# Fitting a minibinder to an acidic face of a glutaredoxin family protein

A surface that mixes carboxylates with hydrophobic patches poses a double problem: a binder must cover the nonpolar side chains without stranding nearby charges away from water or a partner. This site, on a glutaredoxin family protein from an Actinomycetales bacterium, also included a strand with backbone groups open to hydrogen bonding.

Target sequence: MVDESATQDAAAGEDVRIVLYTREDCHLCDVAFAIVEQVSLETGDEFIAVDIDYYPELRERFSDDVPVLAVDGRLVARWRFTAEMLRAALGRE

Starting binder, 63 residues: SRKLTREELERQLEMTIRMYKRLVKRNEESGEYAERIEIAERYIIYLERRIYLGEDDPDLFPF

A model of the two together, with the target as the first chain:
């Protein structure tokens, strides 16, 4: 069963500034996840991590692109990014 | 910025624990992920405090 909550929540994630599209067993994703967690703790900006494999629409869209970082509803980076890049996208130092 | 709902916090905790377990397993082979594991552990504690203790302060990162 496609997780109907996550399909809708992925689209509704725009209320949270940071959305990280990810999947299990993805080393780049785990690195990205840790970067986002670190910045979120530092700045207080919330993030939502979305496992694309629970949502067929997202899997089709992002399967070759994870991890995908979105900030304020726009896609900012794919595959590799730094804490500095995320802070800059958030308007933080 | 808006705060996560309890349901969002619980889902994020589950995902962080899964990532943490993957990092721990990989770290057994190389030792390379110790810093990332520490970040994940701190984030787990942060989420648990928000979910179970009602603490909404993002500055609860220890130390």
């Amino acid at each position: 069963m496609v997780d109907e909550s996550a399909t809708q929540d992925a689209a509704a994630g725009e209320d949270v500034r940071i959305v990280l599209y990810t999947r299990e067993d993805c080393h780049l994703c785990d690195v990205a996840f840790a970067i986002v967690e670190q910045v979120s703790l530092e700045t207080g900006d919330e993030f939502i991590a979305v496992d694309i494999d629970y949502y067929p629409e997202l899997r089709e869209r992002f399967s070759d692109d994870v991890p995908v970082l979105a900030v304020d509803g726009r896609l900012v980076a794919r595959w590799r990014f730094t804490a500095e890049m995320l802070r800059a996208a958030l308007g933080r130092e | 910025s808006r705060k996560l709902t309890r349901e969002e916090l619980e889902r994020q905790l589950e995902m962080t624990i899964r990532m943490y377990k993957r990092l721990v397993k990989r770290n057994e082979e190389s030792g390379e992920y110790a810093e990332r594991i520490e970040i994940a552990e701190r984030y787990i504690i942060y989420l648990e405090r928000r979910i179970y203790l009602g603490e909404d302060d993002p500055d609860l990162f220890p130390f």

Structures and outcomes were computed rather than measured, with changes in binding reflecting how a model rated each predicted interface.

Initially, the binder's N-terminal loop lay against target D15, V16 and E46. Its first helix ran from the target strand at F47, past F33, to E24 and D30, while its second helix covered target L41.

## Variant 1: S1N and R2Y

S1N with R2Y scored below the starting design. Binder residue 1 left target R17 to hydrogen bond with D15. Residue 2 traded its salt bridge to target D15 for a backbone hydrogen bond with V16 and packing against V19, I48 and V50. These new contacts apparently did not repay the losses.

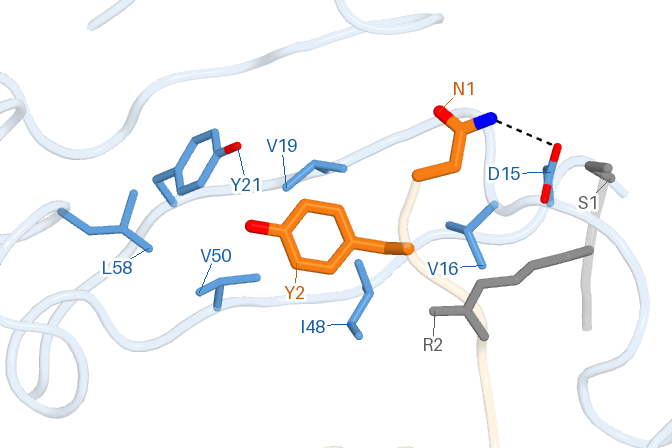
S1N and R2Y near target D15, V16, I48 and V50, with the old binder overlaid on the new pose, old side chains gray, new ones orange and target residues blue. Dashes in these pictures mark polar contacts in a single prediction; only those that persist from model to model count as bonds in the text.

## Variant 2: L4M and Y43F

L4M and Y43F together greatly underperformed the start in silico, and the binder could not be placed reliably. Binder L4 had nestled against target V16, E46 and I48, and binder Y43 against target E37, L41 and F47. Either leucine's branched shape or tyrosine's hydroxyl may have mattered.

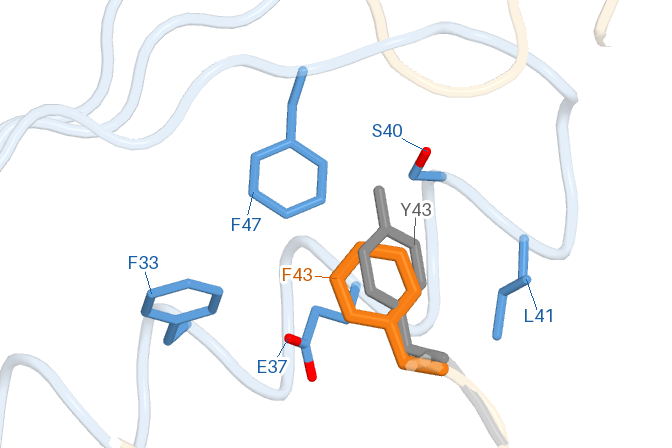
Y43F overlaid on the earlier pose, near target E37, L41 and F47.

## Variant 3: M19S and A40L

With M19S and A40L, the design was expected to be a much weaker binder than the start, and its pose was uncertain. Binder M19 had covered target D30 and F33, while binder A40 only grazed target E37. Serine may have left a gap, or leucine may have crowded the interface.

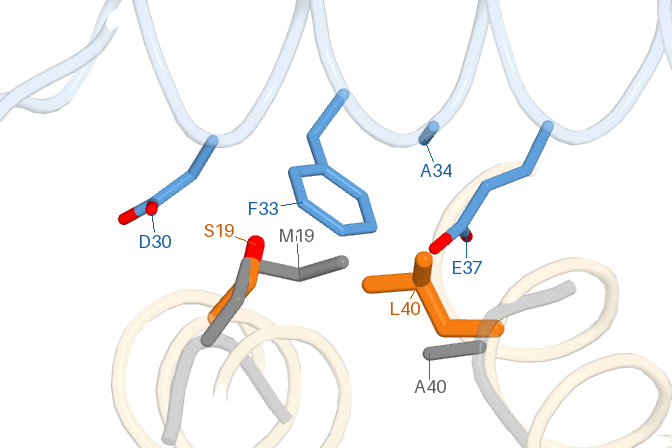
M19S and A40L beside target D30, F33, A34 and E37.

## Variant 4: L4P and I39Y

The pair L4P and I39Y scored far below the start, with no dependable binding geometry. Binder L4 had made a backbone hydrogen bond to target E46, which proline, rigid and lacking an amide hydrogen, could have disrupted. Enlarging binder I39 against target Q38 may also have contributed.

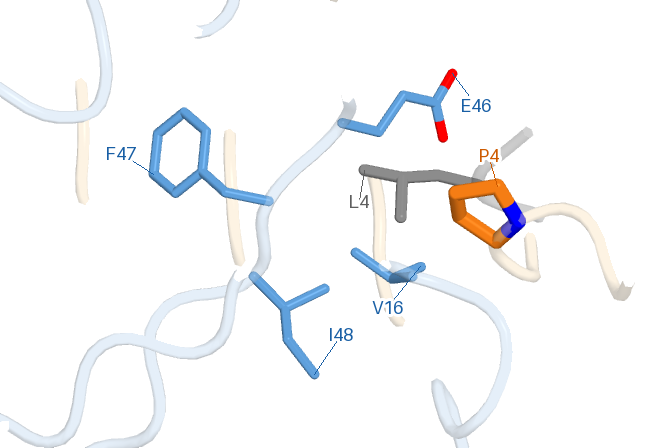
L4P beside target V16, E46, F47 and I48.

## Variant 5: Q12N

Q12N outperformed the start in silico and became the running best. In the binder's first helix, glutamine had hydrogen bonded to the backbone of target F47 and A49. Asparagine, one methylene shorter, kept the bond and packing with F47 alone, and binder L4 lost touch with target I48. The shorter amide perhaps cost less to immobilize, though the contacts alone did not explain the gain.

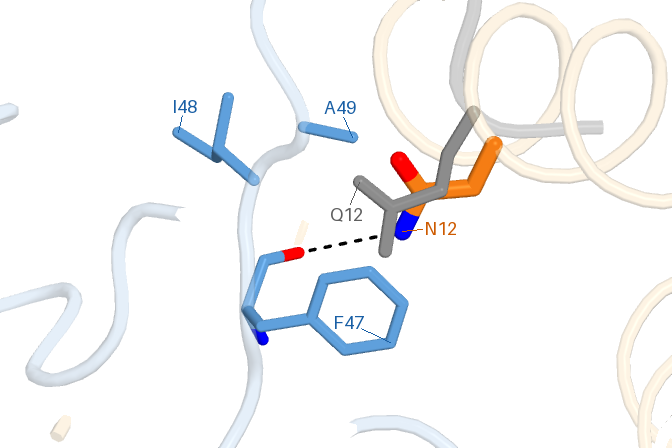
Q12N beside target F47, I48 and A49.

## Variant 6: L60N

L60N scored about level with the running best and was not kept. Neither side chain at this position in the binder's C-terminal loop touched the target consistently. Binder F61 lost its packing against target L41, apparently at little cost.

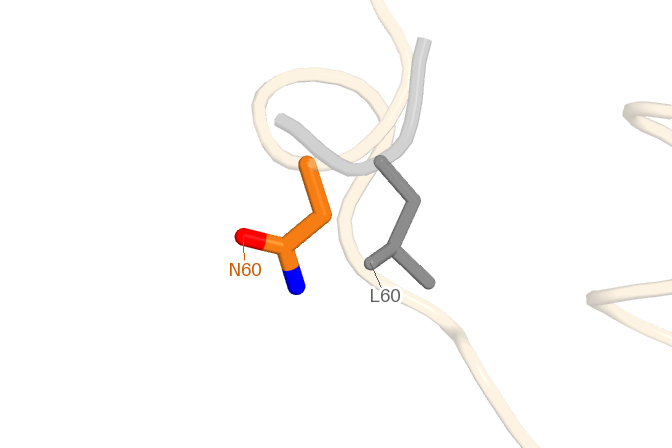
L60N, with no target residue near enough to draw.

## Variant 7: R2G

R2G was expected to give a far weaker binder than the running best. Arginine had packed against target D15 and V16, holding D15 through both a salt bridge and a backbone hydrogen bond. Glycine merely brushed the surface, and binder N12 stopped packing against target F47. Losing the side chain probably loosened the N-terminal loop.

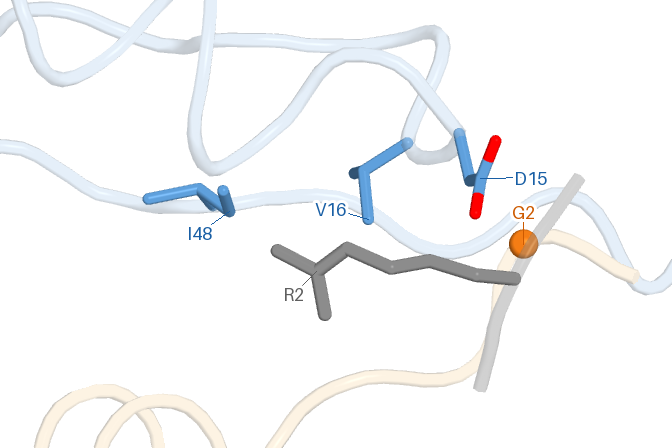
R2G near target D15, V16 and I48.

## Variant 8: L4S

On its own, L4S scored far below the running best and left the binder's placement unresolved. Leucine had rested on target V16 and E46, and a small polar serine presumably could not replace that packing. Together with variants 2 and 4, this suggested a position well matched to leucine.

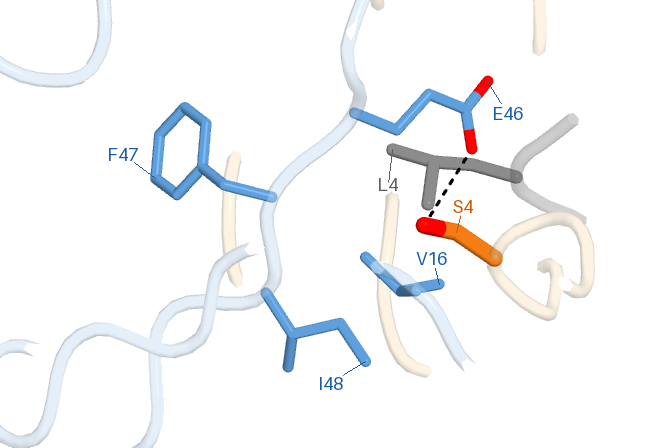
L4S beside target V16, E46, F47 and I48.

## Variant 9: R26Y and D59P

Combining R26Y with D59P gave a design that scored above the running best, and both were carried forward. Binder Y26 stayed against target H27 and replaced arginine's salt bridge to target D30 with packing and a hydrogen bond. Binder residue 59 made no lasting contact in either form, but its neighbor L60 gained one with target G44. The benefit could have come from the aromatic ring, a stiffer loop or both.

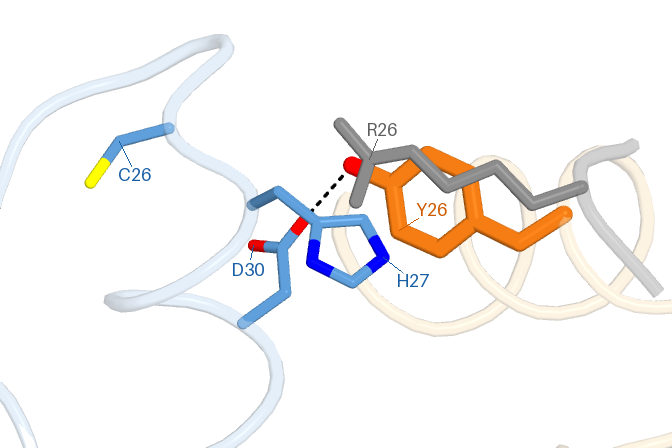
R26Y beside target C26, H27 and D30.

## Variant 10: R36P and L60N

R36P plus L60N outperformed the running best in silico, and both were retained. Proline kept little of arginine's contact with target A34, and asparagine gave up leucine's packing against target L41 and G44. Meanwhile, binder L23 reached target D30. Proline near the start of the second helix may have adjusted the fit, but L60N had been neutral in a different background, so neither substitution could take sole credit.

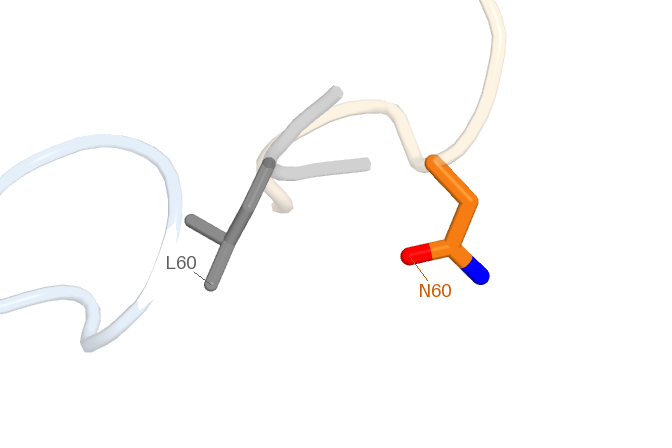
L60N, with the old binder overlaid on the new pose and no target residue near enough to draw.

## Variant 11: N12M and M19E

N12M with M19E scored far below the running best and yielded no trustworthy pose. Methionine could not reproduce asparagine's hydrogen bond to the backbone of target F47. Glutamate at binder position 19 would have put a negative charge against target D30 and F33, a likely mismatch with both.

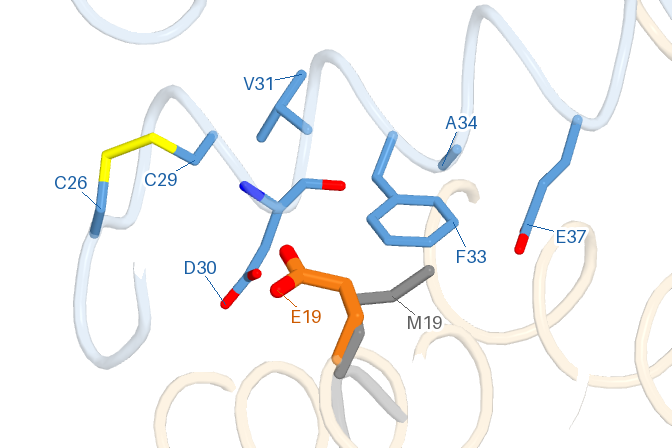
M19E overlaid on the earlier pose, near target D30, F33 and E37.

## Variant 12: R18E and R22I

After R18E and R22I, a much weaker binder than the running best was expected, and its orientation was uncertain. Both arginines had formed salt bridges with target E24, and binder R22 also with target D30. Removing them while adding a carboxylate plausibly turned attraction into repulsion.

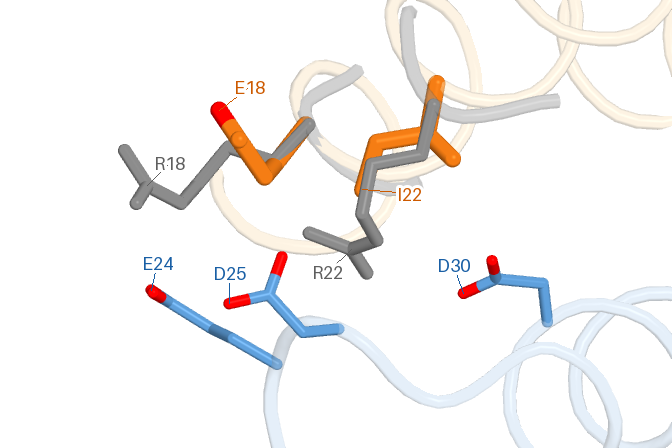
R18E and R22I near target E24, D25 and D30.

## Variant 13: R22H and Y26H

The substitutions R22H and Y26H sharply underperformed the running best in silico. Binder H22 hydrogen bonded to target D30, and binder H26 to target H27. However, arginine's salt bridges to target E24 and D30 disappeared, as did tyrosine's contacts with D30. Shorter, mostly neutral histidines probably suited this acidic patch less well.

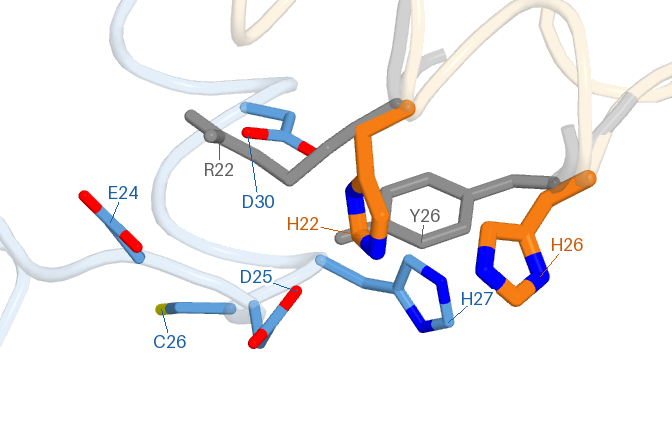
R22H and Y26H near target E24, D25, H27 and D30.

## Variant 14: L4F and M19Y

L4F and M19Y together scored far below the running best, without a reliable arrangement of the complex. Leucine had fitted against target V16 and E46, and methionine against target D30 and F33. An aromatic ring may have been too bulky at either site.

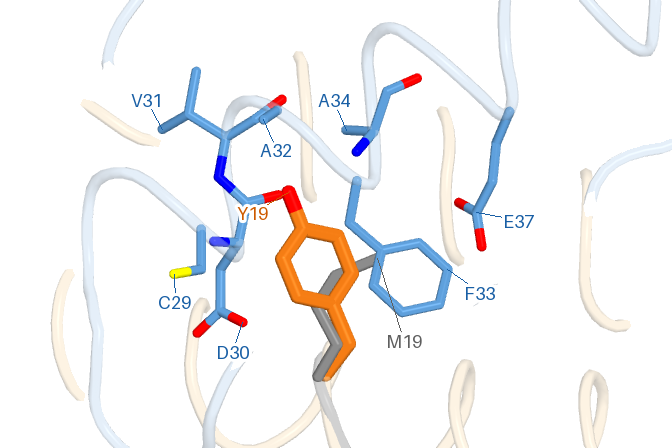
M19Y overlaid on the earlier pose, near target D30, F33 and A34.

## Variant 15: I39S and P58I

The variant carrying I39S and P58I was expected to bind more weakly than the running best. Binder residue 39 exchanged packing across target A34, E37 and Q38 for a hydrogen bond to the A34 backbone. Binder residue 58 let go of target L41. Reduced nonpolar coverage was a plausible cause.

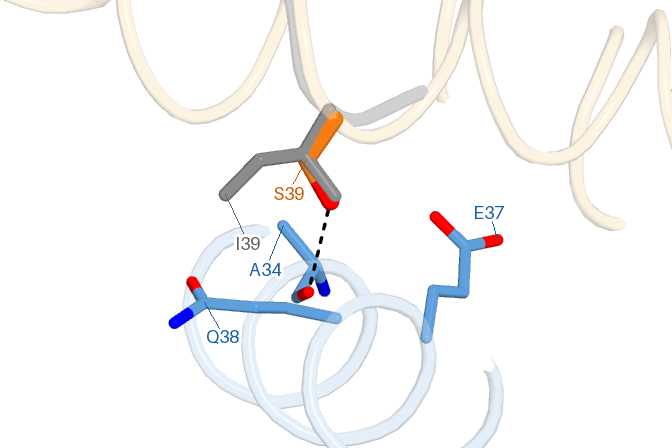
I39S beside target A34, E37 and Q38.

## Variant 16: A40V and R50E

A40V with R50E underperformed the running best in silico. Valine reached target A34, and binder R2 and Y46 gained hydrogen bonds to target E14 and E46, respectively. Yet target E46 lost its salt bridge with binder residue 50 and its bond to the backbone of binder L4, while binder N12 lost packing against target F47. These losses seemingly outweighed the gains.

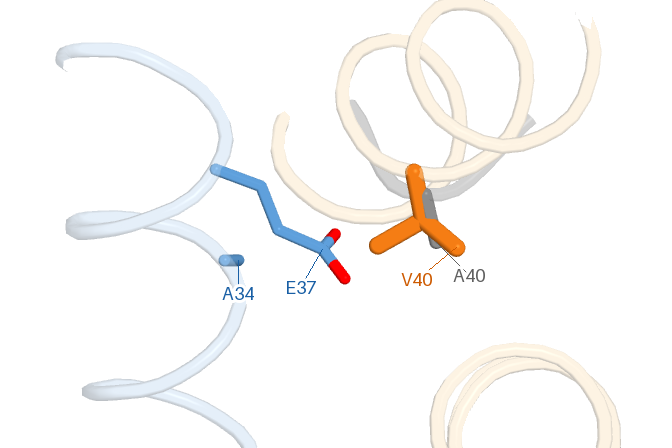
A40V beside target A34 and E37.

## Variant 17: R2Y and R50I

R2Y and R50I scored below the running best. Tyrosine did not preserve arginine's packing against target E14 and V16, and isoleucine abolished the salt bridge to target E46. Although binder E8 reached target I48, binder S1 and L4 both lost contacts, suggesting that the N-terminal loop had shifted.

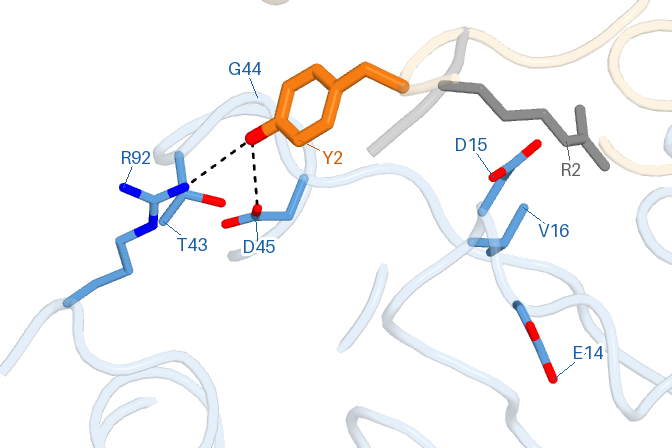
R2Y near target E14, D15, V16 and D45.

## The design carrying Q12N, R26Y, R36P, D59P and L60N

Variant 10 was the best overall, scoring far above the start with a confidently predicted interface.

Final sequence: SRKLTREELERNLEMTIRMYKRLVKYNEESGEYAEPIEIAERYIIYLERRIYLGEDDPPNFPF

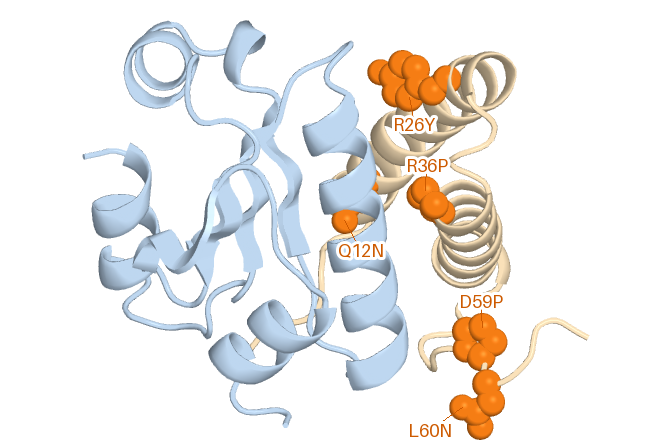
The final complex, with the target pale blue, the binder pale orange and the side chains that differ from the start as orange spheres.

The predictions favored a binder anchored by arginine at position 2, leucine at 4 and asparagine at 12, each supported by a single substitution. Paired substitutions, which were less conclusive, pointed to methionine at 19 against target F33, isoleucine at 39 and tyrosine at 43 along the target helix, and tyrosine at 26 beside target H27 and D30. They also favored arginines at binder positions 18, 22 and 50, facing target E24, D30 and E46. The changes to avoid, by these predictions, were stripping the N-terminal loop of its anchors, shrinking or enlarging binder residues 4 and 19, and placing negative charge opposite the target's carboxylates.